Interface mutations in a nanobody designed against a phosphopantetheine-binding protein

The target was a phosphopantetheine-binding protein from Streptomycetaceae, possibly a single domain of it: MDEQVAEVWRTVLGVPDVEQSDDFLSLGGHSLAALRVVHLLRRKLNVELQLRDLLDAADLAGFTAAVRRAAAAGPAAARPTLTARREAVR

The starting nanobody, numbered sequentially rather than by an antibody scheme, was: QVQLQESGGGLVQAGGSLRLSCAASGNISSTDPMGWYRQAPGKERELVAGIVDDGLTIYADSVKGRFTISRDNAKNTVYLQMNSLKPEDTAVYYCAVDVGEDPYDTKYKDYWGQGTQVTVSS

All structures and effects on binding were computed from models of the complex, and none was measured.

1. The D110L mutation was predicted to help binding relative to the starting design. Asp110, in the binder's CDR3, had formed a hydrogen bond with His30, a loop residue of the target. Leucine gave up that bond and rested against the same histidine, while the binder's Asp54 gained contact with target His39. A histidine ring offers a flat surface as well as polar atoms, and covering it with a nonpolar side chain may have cost less than stripping water from a carboxylate. This mutant became the running best.

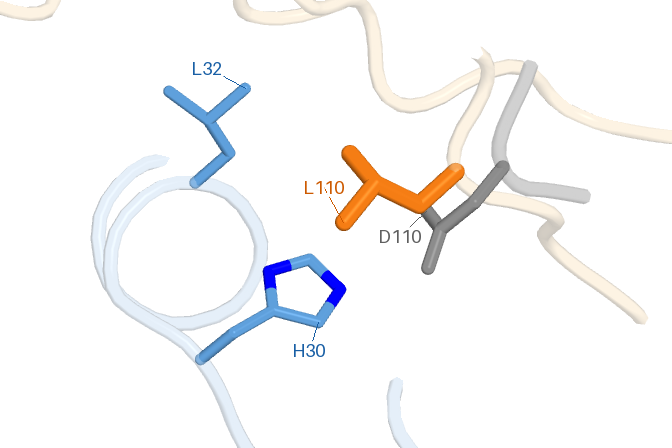
D110L is shown with target His30 and Leu32, with the old side chain in gray, the new one in orange and target residues in blue. Throughout, dashed lines are the polar contacts of just the one model drawn; some don't hold up in repeat predictions, and the text doesn't count them.

2. Relative to the running best, D98W seemed to disfavor complex formation in the model. Asp98 of CDR3 had lain against target His30 and held Arg36 through a salt bridge and a backbone hydrogen bond. Tryptophan kept the backbone bond and spread over His30, Leu32, Ala33 and Arg36, but the salt bridge disappeared, as did the contact between the binder's Leu110 and His30. The bulky ring probably intruded on its neighbor and made a poorer partner for the arginine than a small polar group. Asp98 was retained.

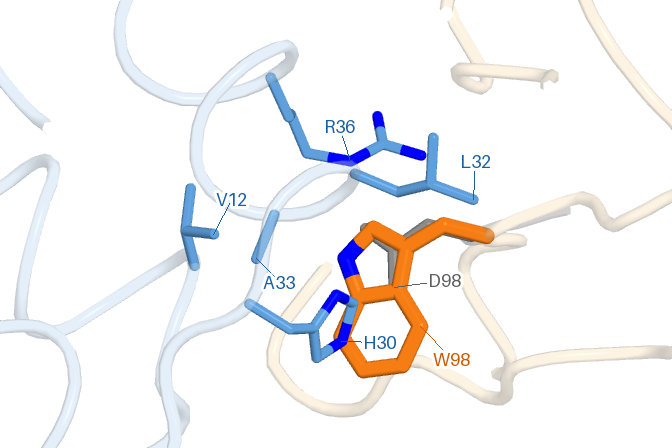
D98W is shown with target Val12, His30, Leu32, Ala33 and Arg36.

3. With D54E, the predicted interaction was essentially undisturbed. Asp54 of CDR2 had been hydrogen-bonded to target His39 and salt-bridged to Arg42, whereas the longer glutamate found no lasting partner. Meanwhile, the binder's Val52 came against target Leu35, and its Asp53 against His39. Either these contacts made up the difference, or the original polar interactions had contributed little. The mutation was not carried forward.

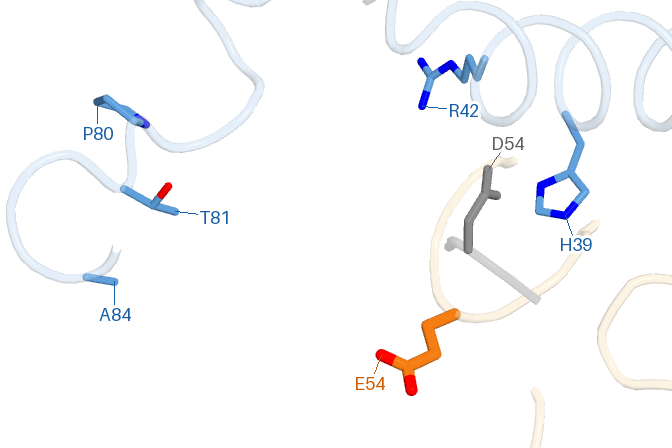
D54E is shown with target His39, Arg42, Pro80, Thr81 and Ala84.

4. In the case of P33W, predicted binding suffered severely. Pro33 of CDR1 had nestled against Leu32, Leu35 and Arg36 on a target helix. The mutant could not be placed reliably on the target, so no new contacts could be assigned. Proline is compact and restrains the backbone, and tryptophan probably both exceeded the available space and removed that restraint. Pro33 was kept.

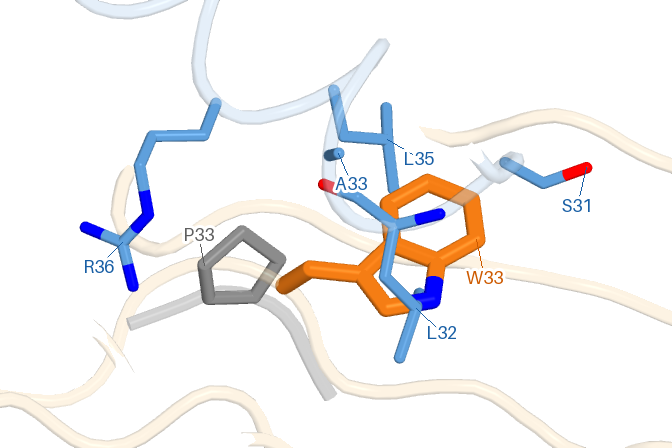
P33W, laid onto the earlier design's pose, is shown with target Ser31, Leu32, Ala33, Leu35 and Arg36.

5. D98N/K107R was predicted to make the binder more potent than the running best. Within CDR3, Asn98 preserved the backbone hydrogen bond to target Arg36 and replaced the salt bridge with a side-chain hydrogen bond, although it no longer lay against His30. Lys107 had made no sustained contact, but Arg107 reached target Gly14, and the binder's Leu110 now also met Leu32. Neither mutation could be credited separately. The result did suggest that position 98 could do without its charge, provided it remained small and polar. Both mutations entered the running best.

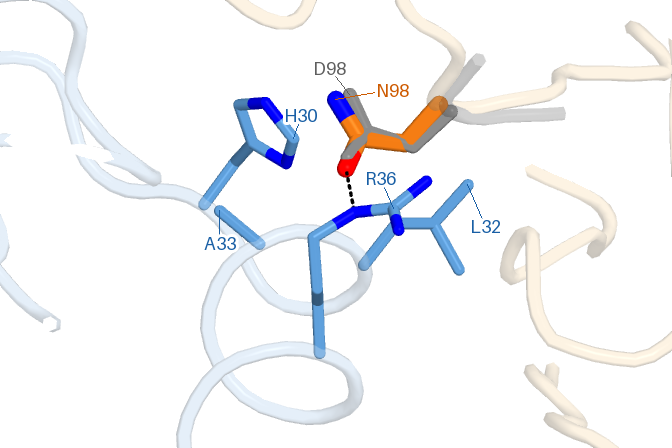
D98N is shown with target His30, Leu32, Ala33 and Arg36.

6. The next mutant modeled was L56M/A96L, which appeared to impair binding. Leu56 of CDR2 had covered target Leu35, Val38 and His39; methionine kept Leu35 and Val38 but exchanged His39 for Leu51. In CDR3, Ala96 had only grazed target Leu32, and leucine pressed more fully against it. However, the binder's Tyr37 and Leu110 both lost their packing against Leu32, and Arg107 left Gly14. Leu96 may have displaced existing partners of Leu32, though the flexible methionine could also have been responsible. Neither mutation was kept.

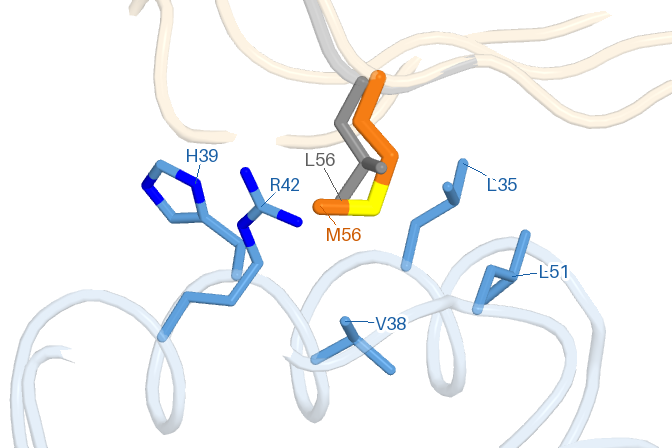
L56M is shown with target Leu35, Val38, His39, Arg42 and Leu51.

7. The D53F/R107W pair was predicted to hurt binding badly. Phe53 in CDR2 lay against target His39, as the aspartate had. In CDR3, Trp107 abandoned the contact that arginine had made with target Gly14 and merely brushed Thr11. Replacing charged residues with large aromatic ones had thus added hydrophobic surface while engaging little more of the target. These modest contact changes did not explain the size of the loss, and the pair was discarded.

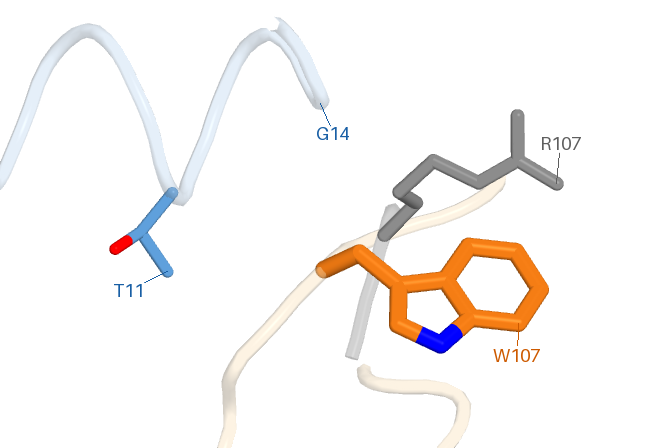
R107W is shown with target Thr11 and Gly14.

8. Compared with the running best, Y108V/L110G seemed to disfavor the modeled complex strongly. Tyr108 had stretched across target Thr11, Val12 and Arg36, while Leu110 had covered His30 and Leu32. With both CDR3 side chains cut back, no dependable binding arrangement emerged. Valine has less reach than an aromatic ring and glycine has no side chain, so lost packing was a likely cause, although the share of each was unknown. Both original residues stayed.

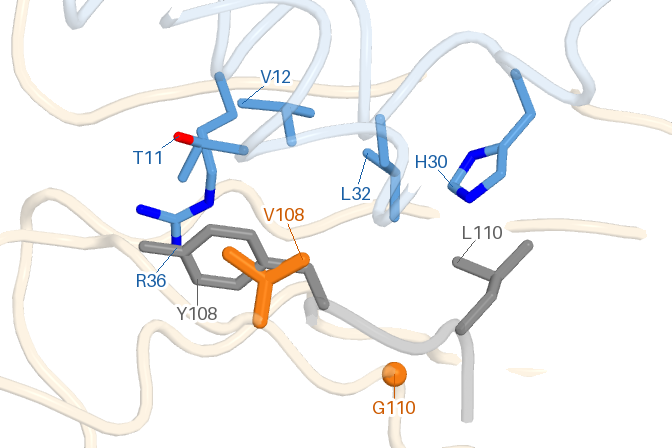
Y108V/L110G is shown with target Thr11, Val12, His30, Leu32 and Arg36.

9. Owing to L56F, the predicted interaction was greatly undermined. Leucine had contacted target Leu35, Val38 and His39, whereas phenylalanine retained only Leu35 and reached toward Arg42. The binder's framework residue Tyr37 gained a hydrogen bond to the backbone of target Leu32, without rescuing the mutant. In this particular sequence background, the rigid ring apparently failed to settle against Val38 and His39. Leu56 remained.

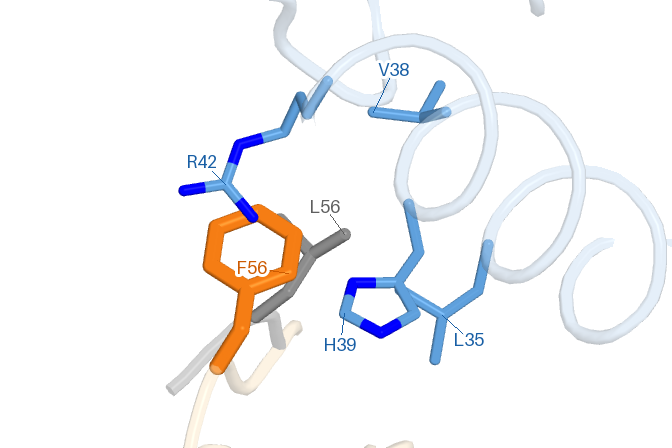
L56F is shown with target Leu35, Val38, His39 and Arg42.

10. As for P33I/I58A, predicted binding suffered heavily. Pro33 had contacted target Leu32, Leu35 and Arg36, and Ile58 of CDR2 had rested on Leu35 and Leu51. The mutant gave no trustworthy complex from which to read new contacts. Isoleucine preserved the nonpolar character of position 33 but not the shape or rigidity of proline. Given the earlier result with tryptophan, this was a plausible cause, though the mutant could not separate it from the shortening at position 58. The running best was unchanged.

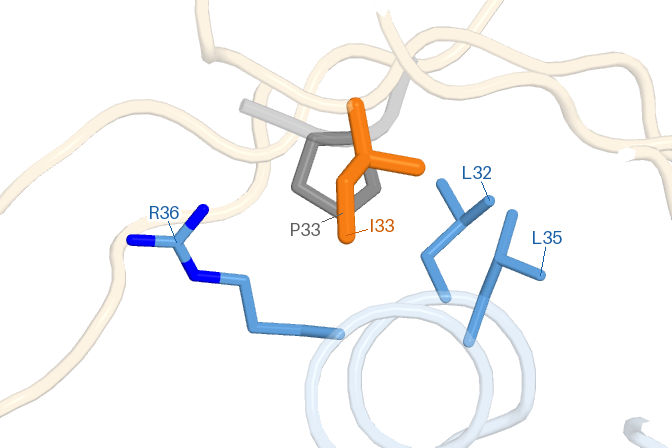
P33I is shown with target Leu32, Leu35 and Arg36.

11. P33K/G50I was predicted to leave the binder far less potent than the running best. Gly50 of CDR2 had just skimmed target Leu32 and Leu35, the same leucines that Pro33 contacted along with Arg36. The mutant's position on the target was too uncertain to interpret. Lysine would have brought a long, flexible, positive side chain near Arg36, and isoleucine would have added bulk where there may have been little room. Either could have prevented a close approach, and neither was adopted.

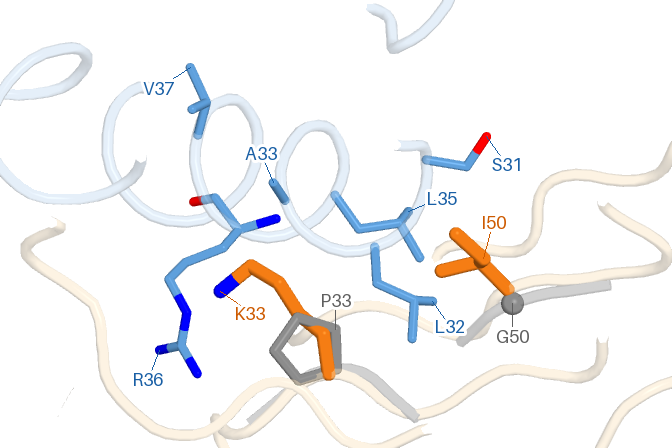
P33K/G50I, laid onto the earlier design's pose, is shown with target Ser31, Leu32, Ala33, Leu35, Arg36 and Val37.

12. D53L was modeled next, and it appeared to weaken binding. Asp53 of CDR2 had leaned on target His39, but leucine maintained no contact with the target. The binder's Asn98 gained contact with His30, which did not offset the loss. Since Phe53 had kept the His39 contact in a mutant that also fared poorly, the aspartate's polarity or its influence on loop shape may have mattered more than that contact. Asp53 was retained.

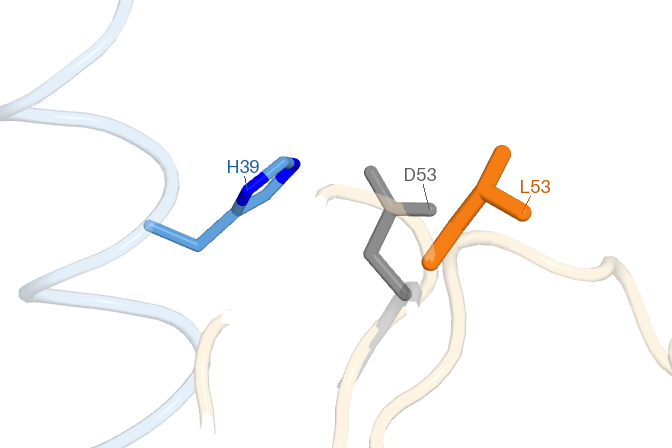
D53L is shown with target His39.

13. The T31S/V99A pair seemed to help predicted binding. Ser31 of the binder's CDR1 kept the backbone hydrogen bond that threonine had made with target Arg36 and added a hydrogen bond to His39. In CDR3, Ala99 was as marginally in contact with Arg36 as valine had been, and Arg107 lost its contact with target Gly14. Removing a methyl group may have freed the hydroxyl at position 31 to turn toward the histidine, but the effect of either mutation alone was not established. Both joined the running best.

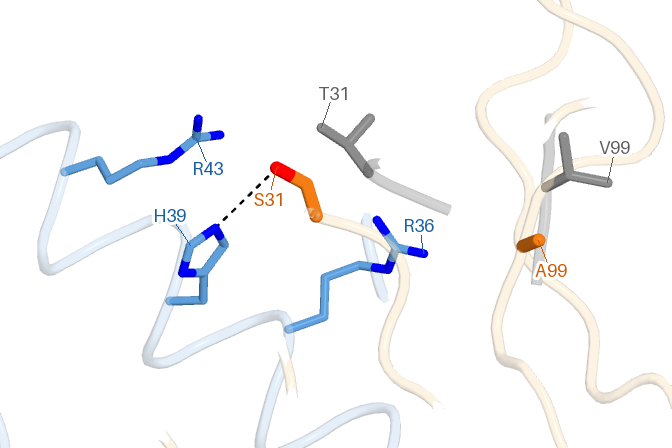
T31S/V99A is shown with target Arg36, His39 and Arg43.

14. Relative to the running best, I58A seemed to favor formation of the modeled complex. Alanine kept the contact with target Leu51 but relinquished Leu35. Elsewhere in the binder, Leu56 gained contact with target Arg42, Pro33 lost Leu35, and Ser31 lost its hydrogen bond to His39. These contacts did not readily explain the gain, although a smaller side chain may have let CDR2 settle differently. The result also pointed to P33I as the likelier liability in mutant 10, allowing for the changed background. I58A was carried forward.

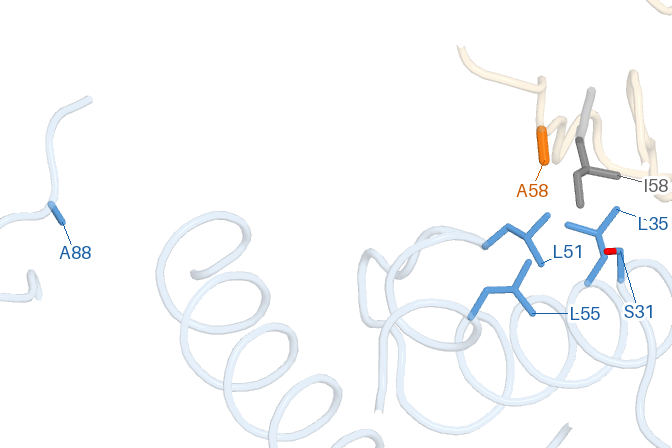
I58A is shown with target Ser31, Leu35, Leu51, Leu55 and Ala88.

15. With P33Y, the predicted interaction was severely undermined. Pro33 had still contacted target Leu32 and Arg36, and with tyrosine in its place no credible binding pose was obtained. Aromatic, branched and charged replacements had all now accompanied this outcome, suggesting that the site depended on the compactness or backbone constraint of proline. Pro33 again stayed.

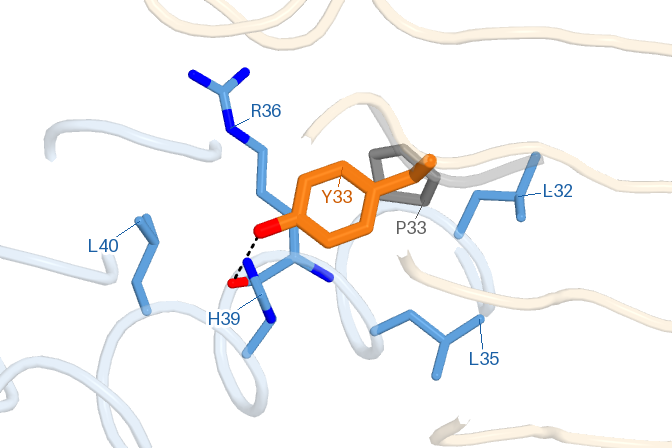
P33Y is shown with target Leu32, Leu35, Arg36, His39 and Leu40.

16. In the case of L56F/Y108F, predicted binding was about the same. Phe56 reproduced the contacts of leucine with target Leu35, Val38, His39 and Arg42. Phe108 likewise stayed against Val12 and Arg36, suggesting that the tyrosine hydroxyl was dispensable, and the binder's framework Leu47 gained contact with target Leu32. The contrast with mutant 9 indicated that the fit of Phe56 depended on context. Ala58 may have made room for it, but positions 31, 99 and 108 also differed. The pair was not adopted.

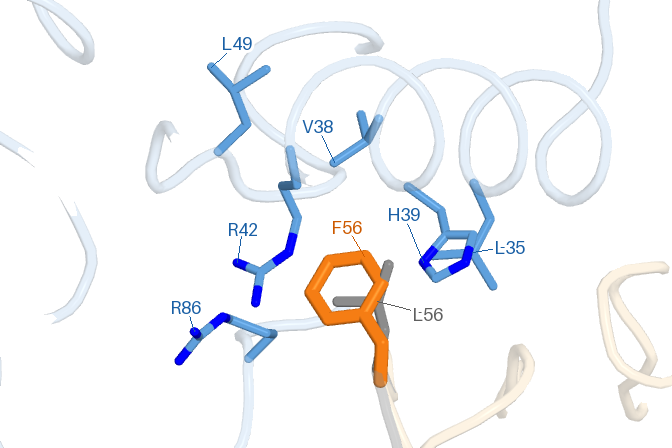
L56F, with the old binder laid onto the new pose, is shown with target Leu35, Val38, His39, Arg42, Leu49 and Arg86.

The best design overall was mutant 14, which carried T31S/I58A/D98N/V99A/K107R/D110L and was predicted to bind far better than the starting nanobody, through a confidently modeled interface. Its sequence was: QVQLQESGGGLVQAGGSLRLSCAASGNISSSDPMGWYRQAPGKERELVAGIVDDGLTAYADSVKGRFTISRDNAKNTVYLQMNSLKPEDTAVYYCAVNAGEDPYDTRYKLYWGQGTQVTVSS

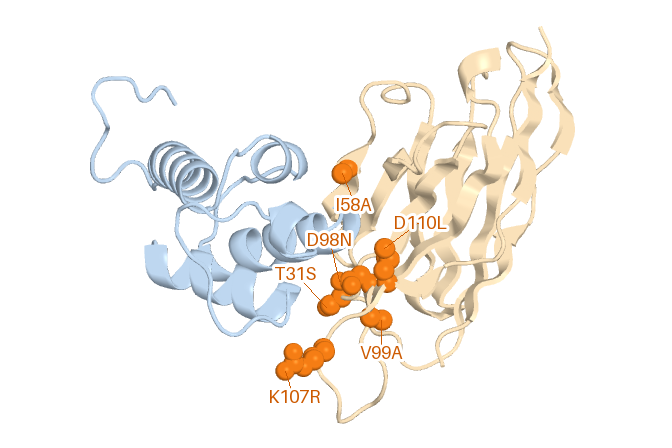
The final complex is shown with the target in pale blue, the binder in pale orange and the side chains that differ from the start as orange spheres.

The predictions favored a binder that surrounded target Arg36 with both polar and nonpolar partners. These were a salt bridge from Asp32, hydrogen bonds from a small polar residue at position 98, the proline at 33, and an aromatic ring at 108 that also covered target Val12. Around target His30 and Leu32, they favored leucine at binder position 110, with framework Tyr37 contacting Leu32 and hydrogen-bonding to its backbone, and framework Leu47 resting on target Ser31. The helical surface formed by target Leu35, Val38, His39 and Arg42 was suited to the aliphatic Val52 and Leu56 of CDR2. Alanine was preferred to isoleucine at position 58, opposite target Leu51, and framework Asp61 supplied a salt bridge to target Arg52.

The predictions argued against replacing Pro33, placing tryptophan at 98, making position 53 hydrophobic, or shrinking 108 and 110 together. Added bulk at 50, 96 or 107 was suspect, though tested only alongside other mutations, and phenylalanine at 56 was tolerated in only one context. On the whole, the models favored modestly sized side chains that fitted closely around the target's helical face over larger ones that simply offered more surface.